Substitutions in a nanobody against a YlxR domain-containing protein

The target, a YlxR domain-containing protein from Chloroflexota: MVKTASKQTKRPKHVPLRTCISCRETKSKRELLRVVRTPDGHVLIDDTGKKSGRGAYLCARLTCWKNALKSKRLEHEFEIAISDEDRANLEAYVATLPTD

The starting nanobody, numbered sequentially like the target: DVQLVESGGGVVQPGGSLRLSCVASGYTSSRPVLGWYRQAPGKEREKVAHIHFNGITNYADSAKGRFTISRDESKNTVYLQMNSLRPEDTAAYYCRAELYSVNVDYWGQGTLVTVSS

Co-folded model of the target and the binder:
Amino acid sequence: MVKTASKQTKRPKHVPLRTCISCRETKSKRELLRVVRTPDGHVLIDDTGKKSGRGAYLCARLTCWKNALKSKRLEHEFEIAISDEDRANLEAYVATLPTD
Amino acid sequence: DVQLVESGGGVVQPGGSLRLSCVASGYTSSRPVLGWYRQAPGKEREKVAHIHFNGITNYADSAKGRFTISRDESKNTVYLQMNSLRPEDTAAYYCRAELYSVNVDYWGQGTLVTVSS
């Protein structure tokens, strides 16, 4: 039996995918916003995608962020309580997002 | 230190257009949310528009359809194109940079826009 190994090496352009921690939809990383738990225990917006620490992703939609901040999902994901200061700063960021 | 310098304000007739510019400098490892706010005499400062580090924009209802925020990262400049101007758009317009990765914000000095006959 002759095995024909003609492999097409051309693939669709690979775009990294990530899952929104709130709505659980999987999207291109570029459509999502990264929030990070830094090594010193702060929870912050990662505006470059390069901040050190454990990351989670959320849609750039108000409802996804409100649900994540209202629930324990970020705290569970990051294994840390979000301080009142960090929560207030995250809520200030959420206020800049467009309404759905 | 971050510095924000606005320009482009002036006097214009109703229905006219202006383009505001804000040159931002002094941040090297952060990508701010850049925005425009305005304050009319006797009123509180209000949001007009902002643009996120990933390009997402948001507009106040009063600005939708008439104003456009944009950014030129090569010049560290954010713009506000204001079309179909009305007398109620008369205000001091301020540039704001919000650096959420370090939780700091900065304001420019303001540029005056007057819409009158």
């Amino acid at each position: 039996m002759v095995k024909t190994a003609s492999k097409q090496t051309k693939r669709p352009k690979h775009v990294p995918l990530r899952t929104c921690i709130s709505c659980r939809e999987t999207k291109s990383k570029r459509e999502l916003l990264r929030v990070v738990r830094t090594p010193d225990g702060h929870v912050l917006i990662d505006d470059t995608g390069k901040k050190s620490g454990r990351g989670a992703y959320l849609c750039a939609r108000l409802t996804c962020w409100k649900n994540a901040l209202k629930s324990k999902r970020l705290e569970h994901e990051f294994e840390i309580a979000i301080s009142d200061e960090d929560r207030a700063n995250l809520e200030a960021y959420v206020a800049t997002l467009p309404t759905d | 230190d971050v510095q924000l310098v606005e320009s482009g304000g002036g006097v214009v007739q109703p229905g006219g257009s202006l383009r505001l510019s804000c040159v931002a400098s002094g941040y090297t490892s952060s990508r701010p949310v850049l925005g425009w706010y305005r304050q009319a005499p006797g009123k509180e400062r209000e949001k007009v528009a902002h643009i996120h580090f990933n390009g997402i924009t948001n507009y106040a209802d009063s600005a939708k359809g008439r104003f456009t925020i944009s950014r030129d990262e090569s010049k560290n400049t954010v713009y506000l194109q204001m079309n179909s101007l009305r007398p109620e758009d008369t205000a001091a317009y301020y540039c704001r940079a919000e650096l959420y990765s370090v939780n700091v914000d900065y304001w420019g000095q303001g540029t005056l826009v007057t819409v009158s006959s």

All structures and effects on binding here are computed predictions, not measurements.

Problem 1. A colleague expects Ser29→Thr with Ser30→Gln, in the binder's CDR1, to weaken binding relative to the parent, the best design so far. Does the prediction agree?

Solution. No, predicted binding is comparable, and the parent stays. Before and after, both positions only graze the target's Asp47–Thr48 loop, which probably explains the indifference.

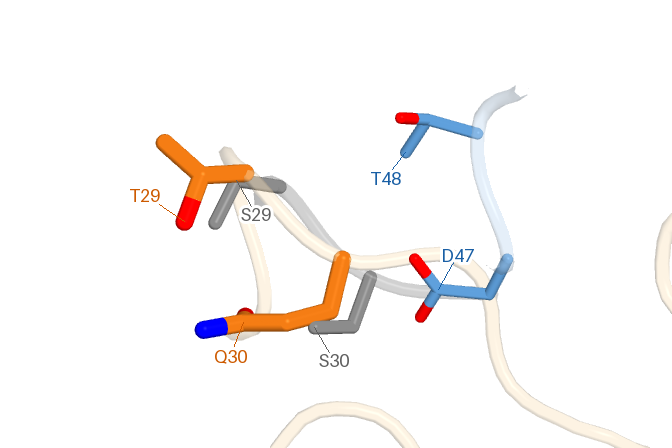
Ser29→Thr and Ser30→Gln near the target's Asp47 and Thr48, with old side chains gray, new ones orange and target residues blue. These views use one predicted model apiece and draw its polar contacts as dashes; a bond that most other predictions lack is treated as absent in the text.

Problem 2. Do Thr57→Val in CDR2 and Asn103→Arg in CDR3 leave affinity intact?

Solution. Predicted affinity actually increases, and this variant becomes the parent. Asn103 rested against the target's Asn89; the longer, positive arginine also reaches Leu44 and forms salt bridges with Glu85 and Asp86. The binder's Tyr100 gains a backbone hydrogen bond to Asn89, while position 57 still only brushes the target's Pro98. Charge pairing may help, but neither substitution is tested alone.

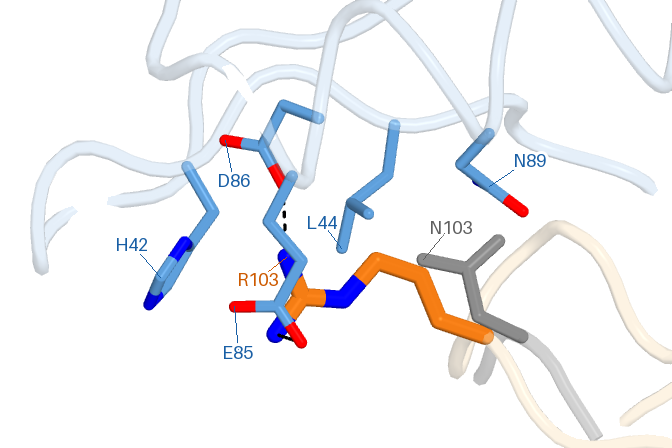
Asn103→Arg with the target's Leu44, Glu85, Asp86 and Asn89.

Problem 3. Would swapping the parent for the variant with Arg31→Tyr in CDR1 and Ser101→Arg in CDR3 improve our hit?

Solution. No, it is a large predicted setback. In the parent, Arg31's backbone and Ser101 both hydrogen-bond to the target's Asp47. The variant cannot be placed reliably on the target, so no new contacts can explain the loss.

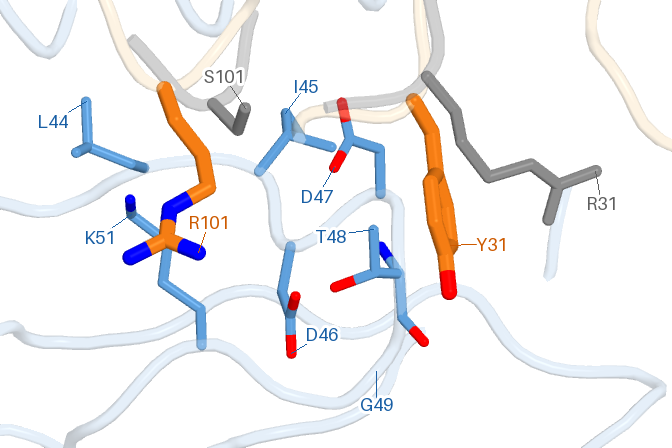
Ser101→Arg and Arg31→Tyr, laid onto the parent's pose, near the target's Asp47, Thr48 and Lys51.

Problem 4. If Tyr100→Phe went into CDR3, would the complex be more or less stable?

Solution. More stable, by prediction, and the substitution is kept. The ring still lies against the target's strand residue Ile45 and helix residues Ala92 and Tyr93, and now meets Thr96 too. The binder's His52 gains a hydrogen bond to Tyr93. This largely nonpolar patch plausibly prefers a ring without a hydroxyl, which is costly to bury.

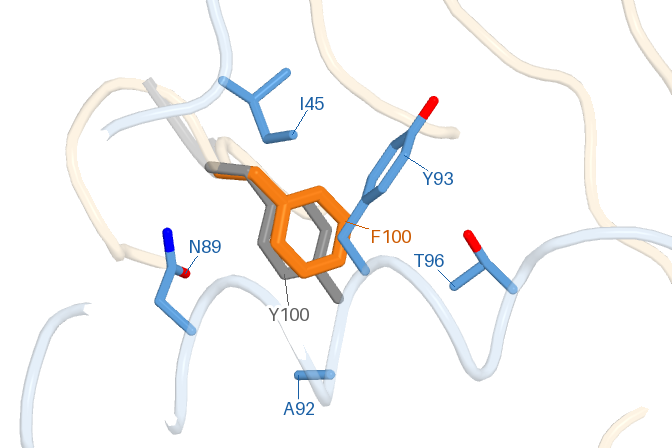
Tyr100→Phe among the target's Ile45, Asn89, Ala92, Tyr93 and Thr96.

Problem 5. With Glu98→Met and Arg103→Asn in CDR3, does the binder become less sticky toward the target?

Solution. No, it is predicted to become stickier, and both substitutions carry forward. Glu98 hardly reached the target's Thr96, whereas methionine packs against it. The restored Asn103 gives up the salt bridges but hydrogen-bonds to the target's Glu85, and several binder contacts with Tyr93 disappear. Replacing a charge with nonpolar packing may outweigh these losses, though the pair leaves the credit unassigned.

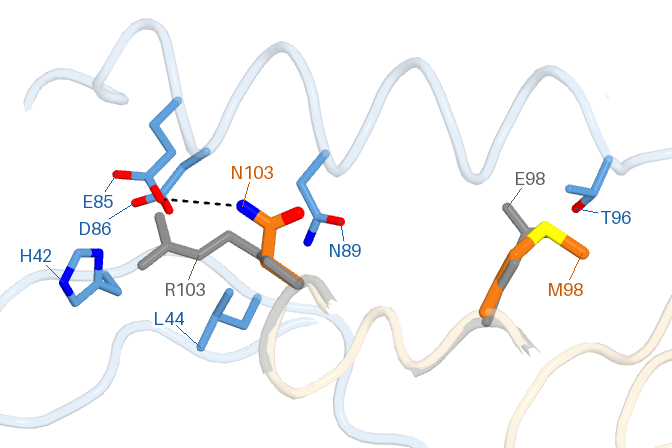
Arg103→Asn and Glu98→Met with the target's Glu85, Asp86, Asn89 and Thr96.

Problem 6. Is it true that the variant with Ile56→Tyr in CDR2 and Ser101→Glu binds more poorly than the parent?

Solution. Yes, far more poorly in the prediction. Tyr56 keeps isoleucine's contact with the target's Pro98 and adds Ala60. Glu101 makes new hydrogen bonds to the target's loop, but brings negative charge close to Asp46 and Asp47, and the binder's Arg31 loses its bond to Asp47. Repulsion is a plausible contributor.

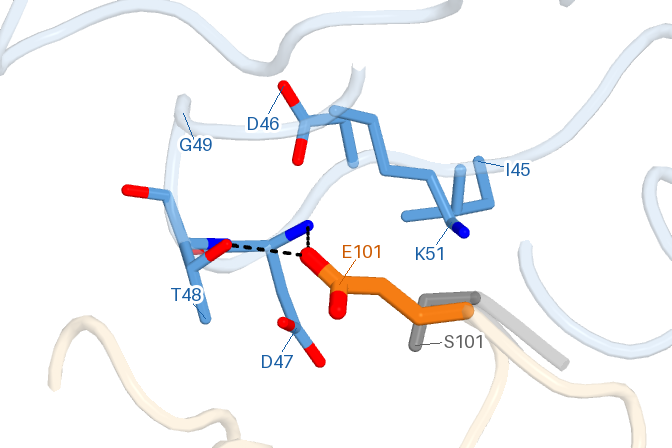
Ser101→Glu beside the target's Asp46, Asp47, Thr48 and Lys51.

Problem 7. Does affinity survive Ser101→Thr with Asn103→Leu?

Solution. No, predicted affinity drops steeply. Thr101 leans on the target's Lys51 but loses serine's hydrogen bonds to Asp47 and Lys51. Leu103 still touches the target's Asn89 but cannot hydrogen-bond to Glu85, and the binder's Phe100 leaves Ile45. Either lost polar anchor could be responsible.

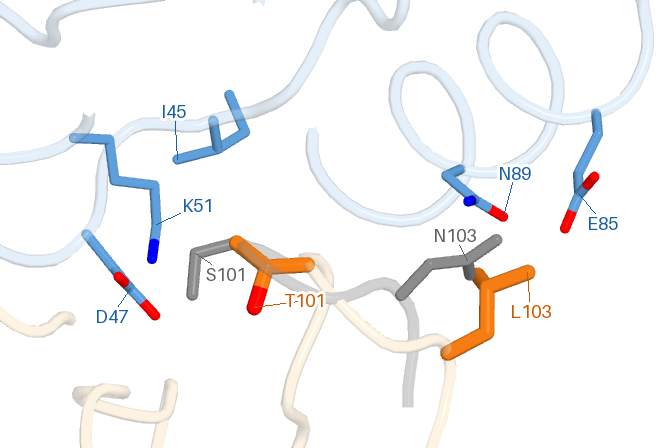
Ser101→Thr and Asn103→Leu with the target's Asp47, Lys51, Glu85 and Asn89.

Problem 8. Would Asn54→Leu in CDR2 be an improvement on the parent?

Solution. No, it is a predicted setback. Asn54 only skims the target's Ala60, while leucine settles against Leu33. That nonpolar pairing looks favorable, so the contacts do not explain the result.

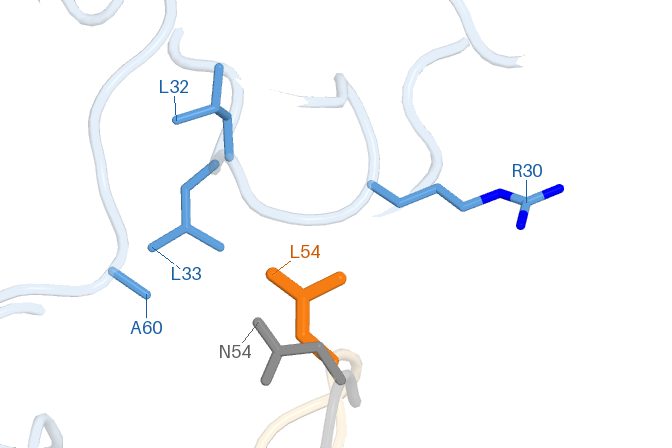
Asn54→Leu near the target's Leu33 and Ala60.

Problem 9. With Arg31→Tyr and Ser101→Tyr, would the complex be more or less stable?

Solution. Much less stable, as modelled. Both positions lose their hydrogen bonds to the target's Asp47. Tyr31 scarcely reaches that residue, and Tyr101 lies instead by the target's Leu44 and Asn89. The binder's His52 also loses a bond to Thr96, suggesting that the disturbance spreads.

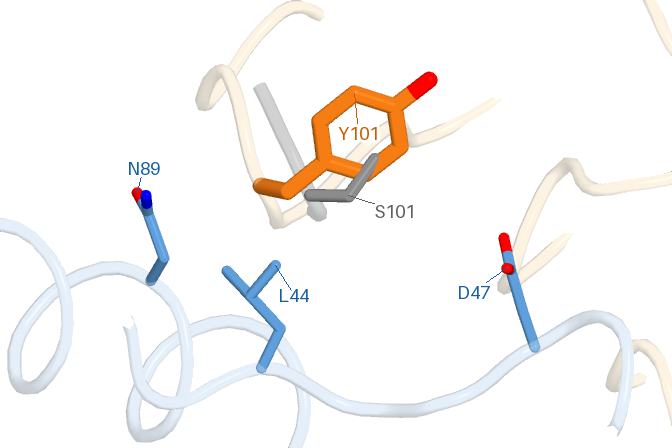
Ser101→Tyr with the target's Leu44, Asp47 and Asn89, the parent laid onto the variant's pose.

Problem 10. Does Ser101→Trp alone make the binder less sticky?

Solution. Yes, much less sticky by prediction. Tryptophan spreads over the target's Leu44, Ile45, Asn89 and Tyr93, but serine's bonds to Asp47 and Lys51 vanish. The binder's Phe100 loses Ile45, and Asn103 no longer packs against Asn89. The large ring seems to displace its neighbors, and its added contacts do not compensate.

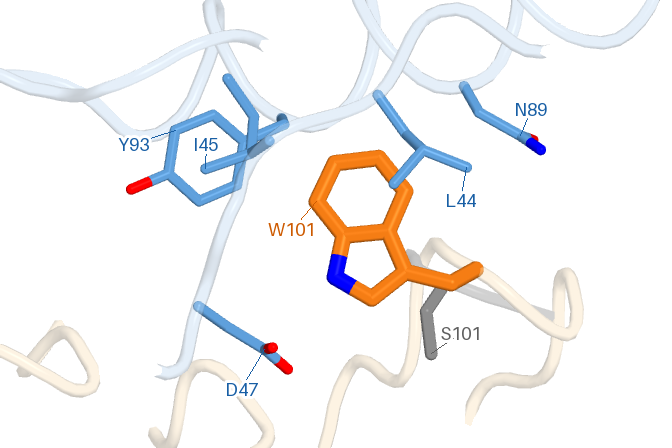
Ser101→Trp with the target's Leu44, Ile45, Asp47, Asn89 and Tyr93, the parent laid onto the variant's pose.

Problem 11. My colleague thinks His52→Leu with Phe53→Tyr, in CDR2, weakens binding. Is that the prediction?

Solution. Yes, predicted binding is far weaker. His52 touches the target's Tyr93, Thr96 and Leu97 and hydrogen-bonds to Thr96; leucine, with no polar group, meets only Leu33. Tyr53 keeps phenylalanine's contacts with the target's Leu33 and Asp47, but the binder's Arg31 lets go of Asp47. Losing histidine is the likelier cause, though it is not isolated.

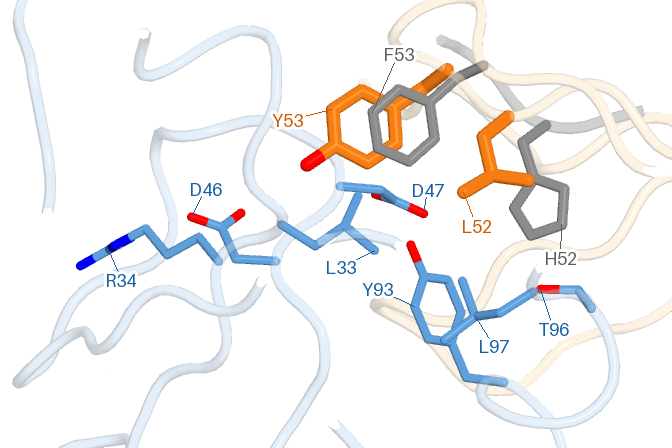
Phe53→Tyr and His52→Leu with the target's Leu33, Asp47, Tyr93, Thr96 and Leu97.

Problem 12. Do Ser30→Tyr and Phe53→Ile leave affinity intact?

Solution. No, predicted affinity drops. Tyr30 gains packing against the target's Thr48, while Ile53 holds Leu33 but not Asp47. Backbone bonds to the target also rearrange: Arg31 releases Asp47, and Phe100 switches from Asn89 to Asp47. This reseating may cost more than the new contact offers.

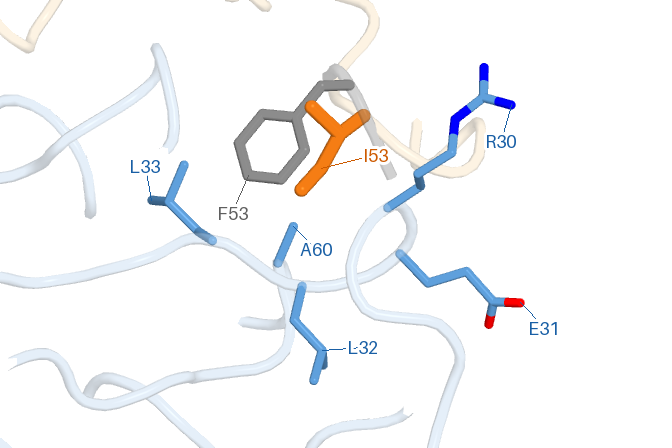
Phe53→Ile near the target's Leu33 and Ala60, the parent laid onto the variant's pose.

Problem 13. Would adopting Phe53→Lys with Ile56→Val improve our hit?

Solution. No, the predicted setback is large. Lys53 leaves the target's Leu33 and only grazes Asp47, forming no salt bridge. Val56 retains the target's Pro98, but the binder's His52 loses Leu97 and Asn58 loses its bond to the Thr96 backbone. A charge near nonpolar Leu33 may be unwelcome, though the shorter valine could also contribute.

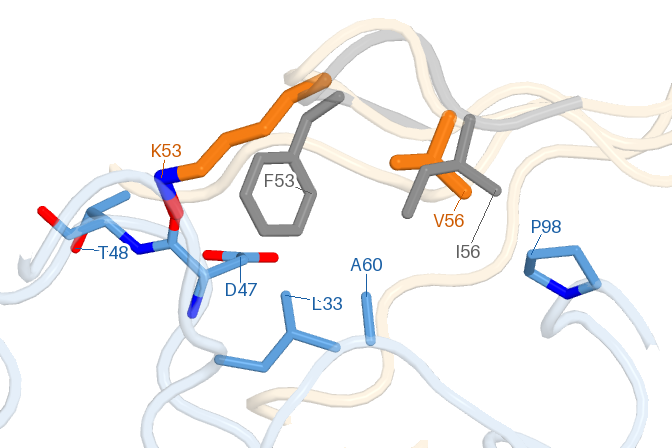
Phe53→Lys and Ile56→Val with the target's Leu33, Asp47 and Pro98.

Problem 14. If Phe100→Tyr went into the present parent, would the complex be more or less stable?

Solution. Far less stable, by prediction. Tyrosine keeps the target's Ile45, Ala92 and Tyr93 but loses Thr96, and its backbone bond moves from Asn89 to Asp47, which the binder's Arg31 releases. As in Problem 4, the hydroxyl appears to suit this patch poorly.

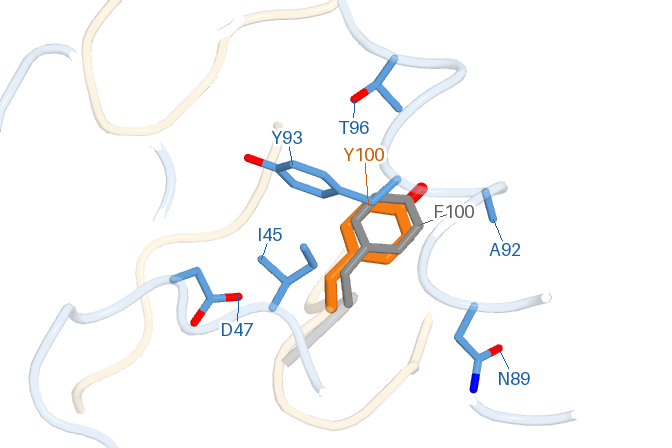
Phe100→Tyr among the target's Ile45, Asp47, Asn89, Ala92, Tyr93 and Thr96.

Problem 15. With Val33→Ile in CDR1 and Phe100→Leu, does the binder become less sticky?

Solution. Yes, it is predicted to be far less sticky. In the parent, both residues press against the target's Thr96. The variant has no trustworthy modelled placement, so the cause is uncertain, but staying nonpolar at both positions is apparently not enough.

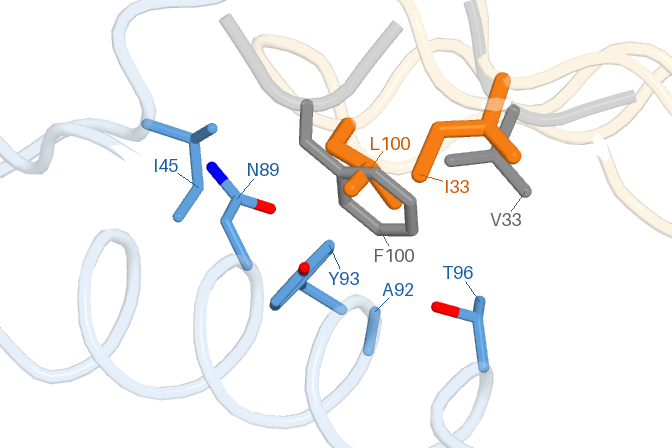
Phe100→Leu and Val33→Ile with the target's Ile45, Ala92, Tyr93 and Thr96.

Problem 16. Is it true that Arg31→Lys with Val102→Ala in CDR3 binds more poorly than the parent?

Solution. No, predicted binding is comparable, and the parent stays. Lysine, also long and positive, preserves the packing and backbone bond to the target's Asp47, though not the Thr48 contact. Position 102 gives up only a glancing touch on the target's Lys51. The binder's Phe53 loses its contacts without evident cost.

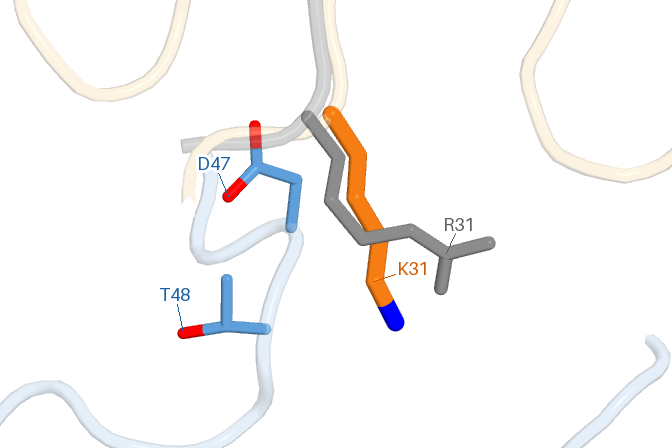
Arg31→Lys beside the target's Asp47 and Thr48.

Problem 17. Does Val33→Thr leave affinity intact?

Solution. No, predicted affinity falls sharply. Valine sits against the target's Thr96, whereas threonine makes no lasting contact. The binder shifts, breaking backbone bonds from its Arg31 to Asp47 and its Phe100 to Asn89. Since the two side chains are similar in shape, the added polarity is the likely problem.

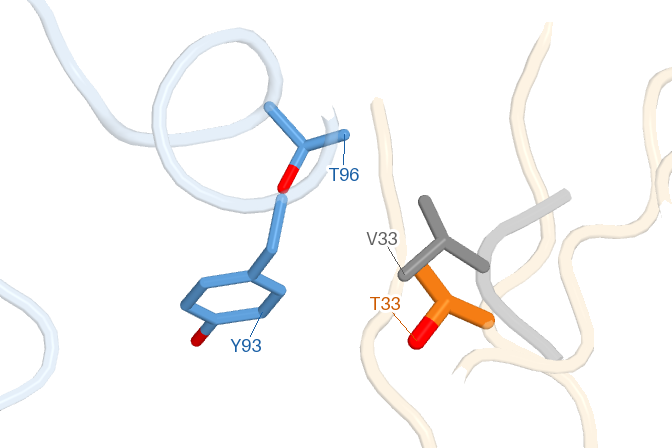
Val33→Thr near the target's Tyr93 and Thr96.

Problem 18. Would swapping the parent for the Phe53→Ala variant improve our hit?

Solution. No, it is predicted to be a lateral change, and the parent stays. Alanine gives up the ring's contacts with the target's Leu33 and Asp47, and the binder's His52 and Asn58 lose some hold on Thr96. The ring thus seems dispensable, so its absence alone is unlikely to explain Problems 12 and 13.

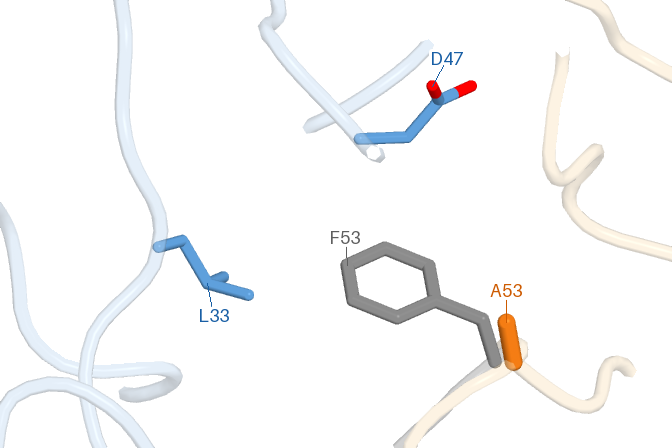
Phe53→Ala near the target's Leu33 and Asp47.

The best design is the variant from Problem 5, which differs from the start by Thr57→Val, Glu98→Met and Tyr100→Phe. It is predicted to bind far better than the start, with moderate confidence in its modelled interface.

Its sequence: DVQLVESGGGVVQPGGSLRLSCVASGYTSSRPVLGWYRQAPGKEREKVAHIHFNGIVNYADSAKGRFTISRDESKNTVYLQMNSLRPEDTAAYYCRAMLFSVNVDYWGQGTLVTVSS

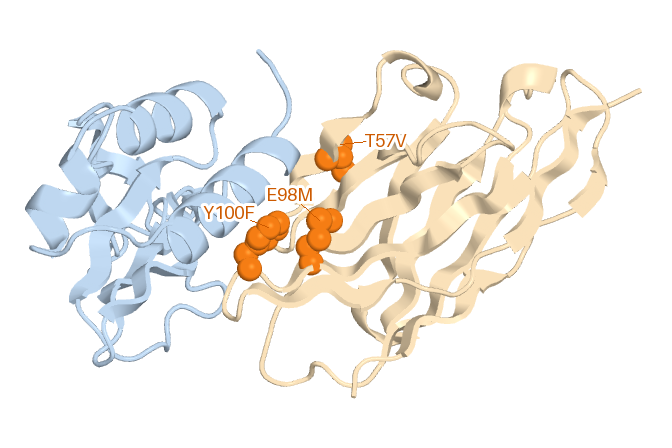
The final complex, target pale blue and binder pale orange, with side chains that differ from the start as orange spheres.

The predictions favor nonpolar packing on the target's Ile45, Ala92, Tyr93 and Thr96. That means phenylalanine at binder position 100 and valine at 33, with methionine at 98 less firmly supported. Adding a hydroxyl at 100 or 33 is strongly disfavored.

Around this core, they favor keeping the binder's hydrogen bonds: His52 and Asn58 to the target's Thr96–Leu97 segment, and Ser101 and the backbone of a long, positive residue 31 to Asp47. Position 101 appears to need small, polar serine, since every variant replacing it fares far worse, although only tryptophan is tested alone. Position 103 accommodates asparagine or arginine facing the target's Glu85.

Binder positions 29, 30, 53 and 102 tolerate some changes without predicted gain. The predictions discourage leucine at 54, acidic side chains beside the target's Asp46 and Asp47, and bulk that adds contacts at the expense of existing anchors.